# Side-chain changes in a minibinder against a Zn-dependent protease

The target is a Zn-dependent protease, or possibly one domain of it: MIRISREEFEEAVDDALDSLPEEVARTIAESNVAILIQEEPTPEQSGGSELLGLYEGIPLDQRSVFQGYAQPDRIFIFRGPLQRHASSREHLVEEIAVTVLHEIGHLFGISDARLHELGWG

The starting binder is: MLEELKESYKKLLESFEKTIDFFVEIAKKSKPSEKKRLMNKLFRYLASFYRERRKFQELIEEAKKQQ

Predicted structure:
């Protein structure tokens, strides 16, 4: 298991986001998505398996305009699973970046299958 | 009006799938030195698609109120 401090983990997540072009970062900010670092997934989040990241959002066509769920879309990056997954510090930083970009892909509407074909998880 | 918006949205989704097919093919042939540039282009496209998708979804919801 590779361990880094929570602060170092947060910096790696921020670095992944900062690697994106300015207009992409602006679109993410305008989406009002919350990007959250969580130590471990809950059983409800993971279904009992090891999970590196999670996008939670309700497509607009499934919401009532007047009775919407009121919650912003959320991206979770799971620190425990990522540290257990990695084989080196360099590998951990890379996997954090891949996981962050994978979940942003979901925010933007890409399926898991397509993300895997593109090399993003 | 609602049906026209739905048809336009369907065309947007079809264009998205074709464009992703194109990015997948490019990614298969890309050199490691090209990965950053390709990633930037892909995410610029994705951000643009996301904005347009949200606009269509909002227009469709507004049109449902007026039926």

Every structure and binding effect described here is a computational prediction, not a measurement.

## M39Y+L42F

In the starting binder, our first parent sequence, M39 and L42 sit on helix 2. M39 touches target L101 and W120, and L42 touches target L118. Making both aromatic is predicted to impair binding greatly. F42 adds contact with W120, but Y39 loses L101, so the rings may fit this hydrophobic patch less well.

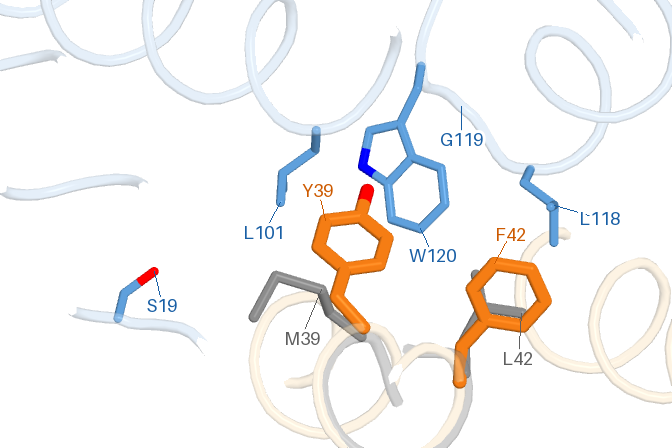
M39Y+L42F, with old side chains in gray, new ones in orange, and target residues including L101, L118 and W120 in blue. These views use one predicted model apiece and draw its polar contacts as dashes; the description keeps to bonds found in a majority of the models.

## R44K+R54Y

Binder R44 and R54 form salt bridges with target E23 and D73, respectively. The design is a poorer predicted binder. It shifts position, Y54 meets target V65, and both bridges disappear, a likely cost even though lysine keeps its positive charge.

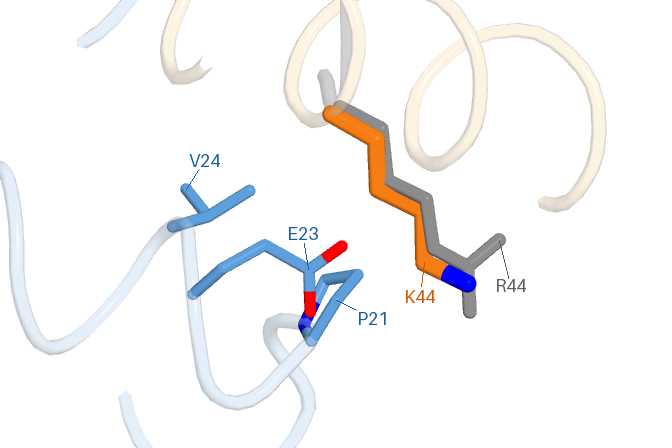
R44K beside target P21, E23 and V24.

## I20F+Y50W

I20, on binder helix 1, rests against target R114, while Y50 touches target T27, S31, L107 and F108. Enlarging both sharply impairs predicted binding. The binder cannot be placed reliably, so contacts offer no explanation.

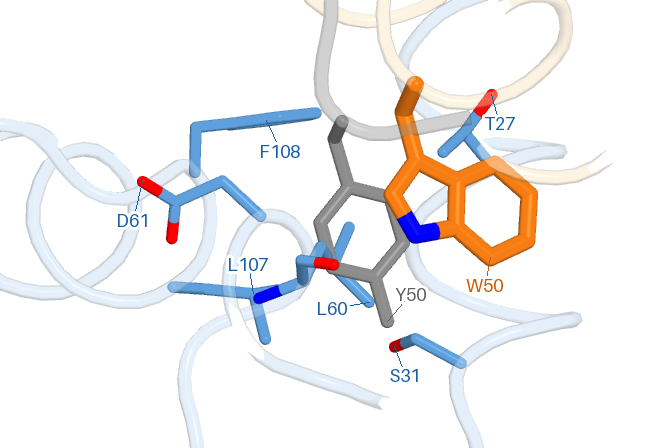
Y50W among target T27, S31, L107 and F108.

## V24L+R54K

Binder V24 lies against target E117 and L118, and R54 pairs with target D73. These conservative changes give a much poorer predicted binder. No dependable bound structure emerges to show why.

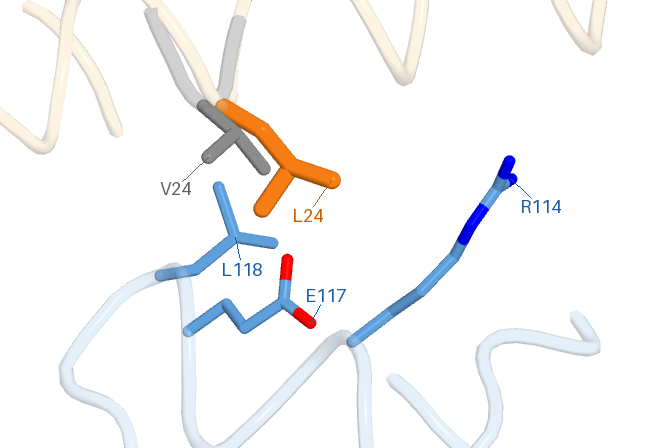
V24L near target R114, E117 and L118.

## A47H+R51K

Binder A47 nestles among target V24, T27 and F108, and R51 hydrogen-bonds to T27. The pair is predicted to impair binding severely. H47 forms hydrogen bonds with T27 and the target's E23 backbone, but K51 has no lasting contact and the binder shifts. Histidine may need more room than this spot offers.

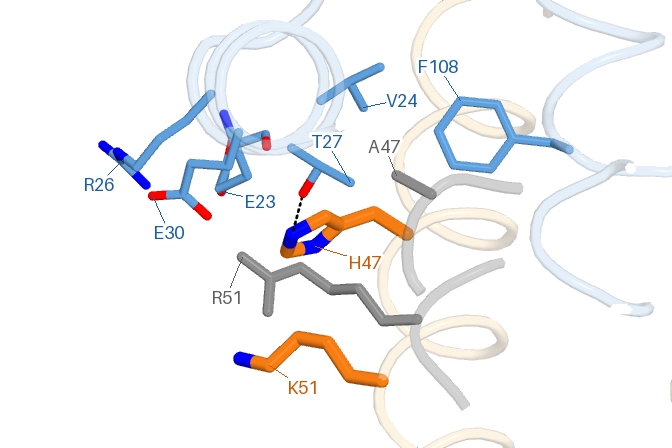
A47H+R51K facing target E23, V24, T27 and F108.

## L46Y+K65F

Binder L46 contacts target F108 and I110, whereas K65 has no consistent partner. This design is a far poorer predicted binder. Its placement is uncertain, although tyrosine could plausibly crowd the leucine's hydrophobic site.

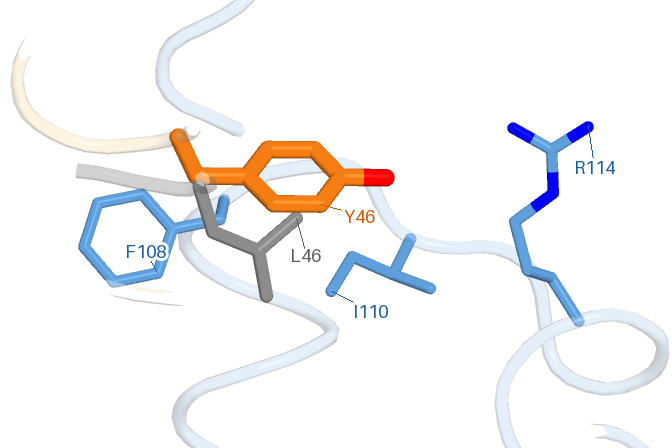
L46Y next to target F108, I110 and R114.

## D21W+L42W

Binder D21 makes a salt bridge with target R114, and L42 leans on target L118. Two tryptophans are predicted to impair binding greatly. Tryptophan cannot replace aspartate's charge, but without a trustworthy structure the cause stays open.

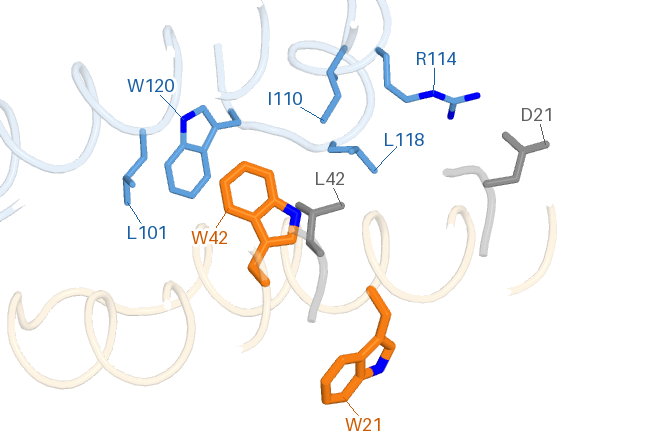
D21W+L42W with target R114, L118 and W120.

## F43I+A47Q

Binder F43 reaches target L20, V24, L101, I104 and F108, sharing V24 and F108 with neighboring A47. The result is a much poorer predicted binder, with no reliable bound arrangement. Shrinking one side chain and enlarging the other may spoil the match to this nonpolar surface.

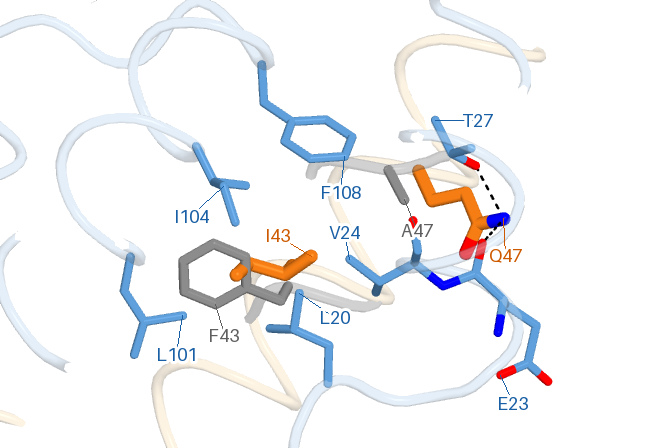
F43I+A47Q amid target L20, V24, T27, L101, I104 and F108.

## M39F+R44P

Binder M39 touches target L101 and W120, while R44 lies on target P21 and pairs with E23. The changes impair predicted binding. F39 trades L101 for target L115, and P44 touches only target V24. The lost salt bridge and proline's tendency to disturb helices may both contribute.

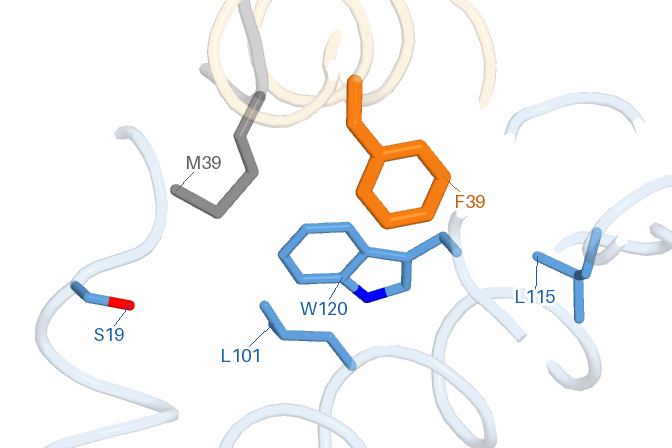
M39F near target L101, L115 and W120.

## F16R+N40F

Binder F16 touches target I110, and N40 touches only target P21. This design is a better predicted binder and becomes the parent sequence.

The binder repositions. R16 forms a salt bridge with target D61 and hydrogen bonds to the backbone of target F108 and G109. F40 spreads across target S19, L20, P21 and L101. Arginine seems suited to the acid and backbone oxygens, and phenylalanine to the largely nonpolar patch, but their contributions cannot be separated.

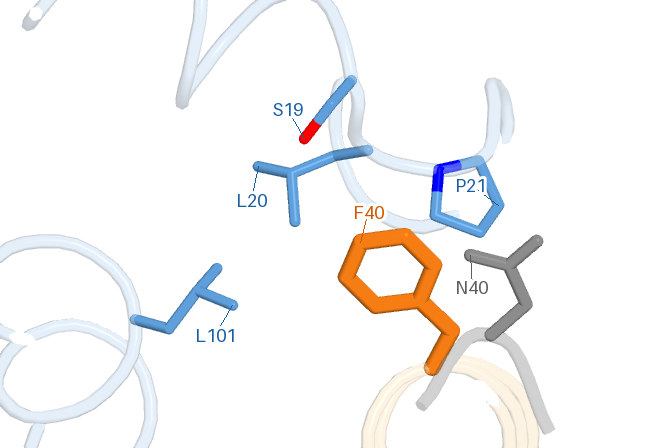
N40F against target S19, L20, P21 and L101.

## A27I+L42F

In the new parent sequence, A27 touches target L118, and L42 touches target I110 and L118. Enlarging them is predicted to impair binding. Both keep their partners, but binder F40 and F43 lose target L20, and K35 loses its backbone hydrogen bond to target W120. Extra bulk here may unsettle packing elsewhere.

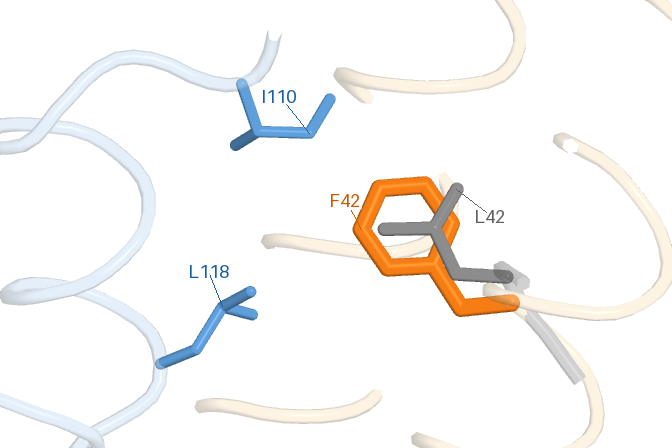
L42F beside target I110 and L118.

## Y50H+R54Q

Binder Y50 now contacts target L60, D61 and F108, hydrogen-bonding to the backbone of the latter two. R54 rests on target V65. The changes are predicted to improve binding, and both join the parent sequence.

H50 keeps only L60, and Q54 stays on V65. Binder F43 regains target L101 and A47 reaches F108, though R51 comes near the like-charged target R26. Smaller side chains may let helix 2 settle better, but the contacts do not clearly explain the gain.

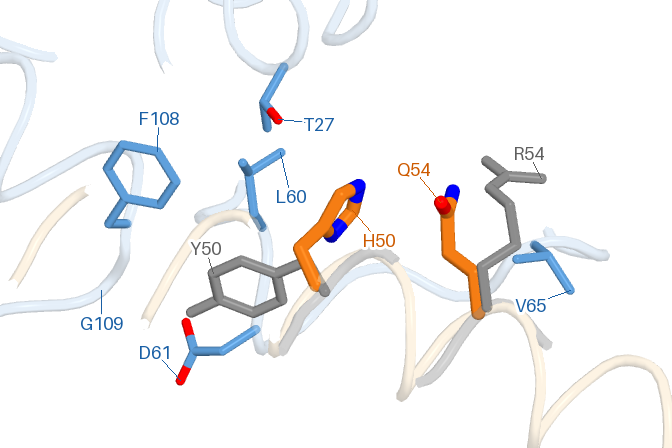
Y50H+R54Q with target L60, D61, V65 and F108.

## S48K+R53Y

Binder S48 has no stable contact, while R53 hydrogen-bonds to the backbone of target L60, D61 and R63. The design is a poorer predicted binder than the parent sequence. K48 only grazes target E23, Y53 lacks the bond to L60, and binder R16 loses its bond to target G109. Reduced backbone bonding is a plausible cause.

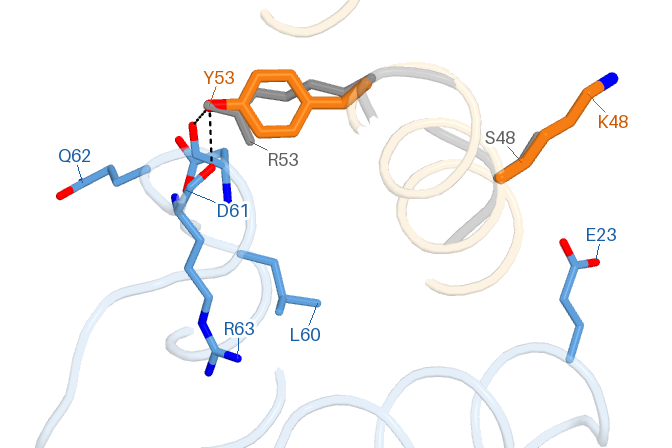
S48K+R53Y alongside target E23, L60, D61 and R63.

## M39F+R53Y

Binder M39 now lies against target L118 and W120, and R53 holds the target backbone around D61. Predicted binding is impaired. F39 adds target L101 and L115, but binder F43 loses L101, suggesting competition for space. Hydrogen bonds to target L60, G109 and W120 also vanish.

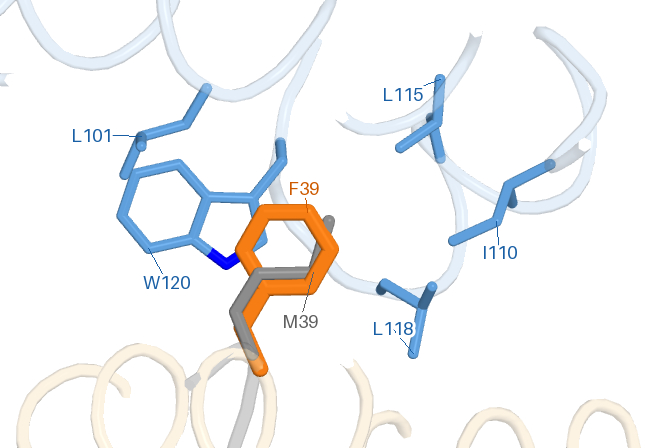
M39F among target L101, L115, L118 and W120.

## F49Y+R53Y

Binder F49 just brushes target D61, one of R53's backbone partners. Tyrosines at both positions give a poorer predicted binder. Y49 makes no persistent contact, so probably nothing offsets the bonds again lost to target L60 and G109.

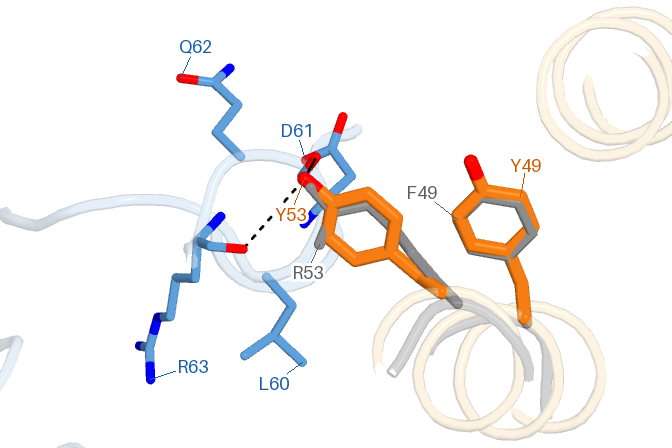
F49Y+R53Y by target L60, D61, Q62 and R63.

## R44T+R53Y

Binder R44 pairs with target E23, and R53 bonds to the backbone of target L60, D61 and R63. Replacing both arginines is predicted to impair binding. T44 merely skims the target, and the bonds to target L60 and G109 are absent. A new salt bridge from binder K28 to target E117 apparently cannot compensate.

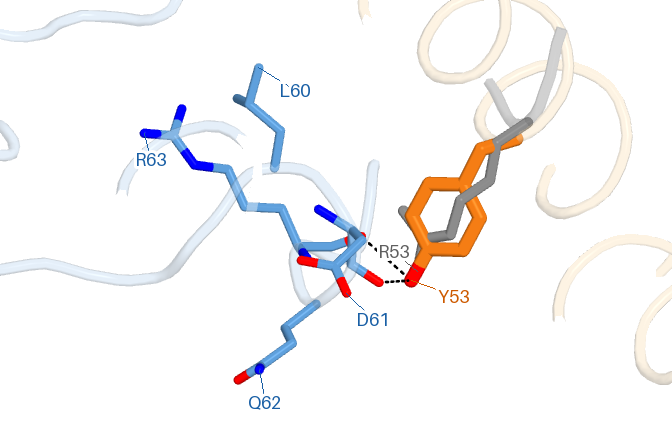
R53Y near target L60, D61, Q62 and R63.

## What the predictions favor

The best design carries F16R+N40F+Y50H+R54Q and is a far better predicted binder than the start: MLEELKESYKKLLESREKTIDFFVEIAKKSKPSEKKRLMFKLFRYLASFHRERQKFQELIEEAKKQQ

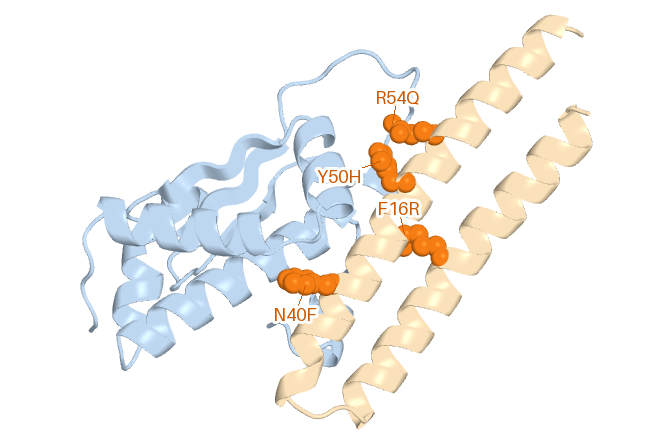
The final complex, with the target pale blue, the binder pale orange and the changed side chains as orange spheres.

The predictions favor a hydrophobic center on binder helix 2. Aromatic F40 and F43 cover the target patch around L20 and L101, while aliphatic M39, L42 and L46 together meet target F108, I110, L118 and W120. Small A47 fits against target T27 and F108.

Polar side chains surround this center. Binder R16 and R44 pair with target D61 and E23, binder E17 and D21 pair with target R114, and R16, R53 and Q57 hydrogen-bond to the target backbone. At positions 50 and 54, histidine and glutamine together are favored over tyrosine and arginine.

The predictions discourage aromatic rings at binder positions 39 and 42, larger residues at 47, replacing R44, and tyrosine at 53. Each recurs in poorer predicted binders, though always with a second change, so these cautions remain inferences.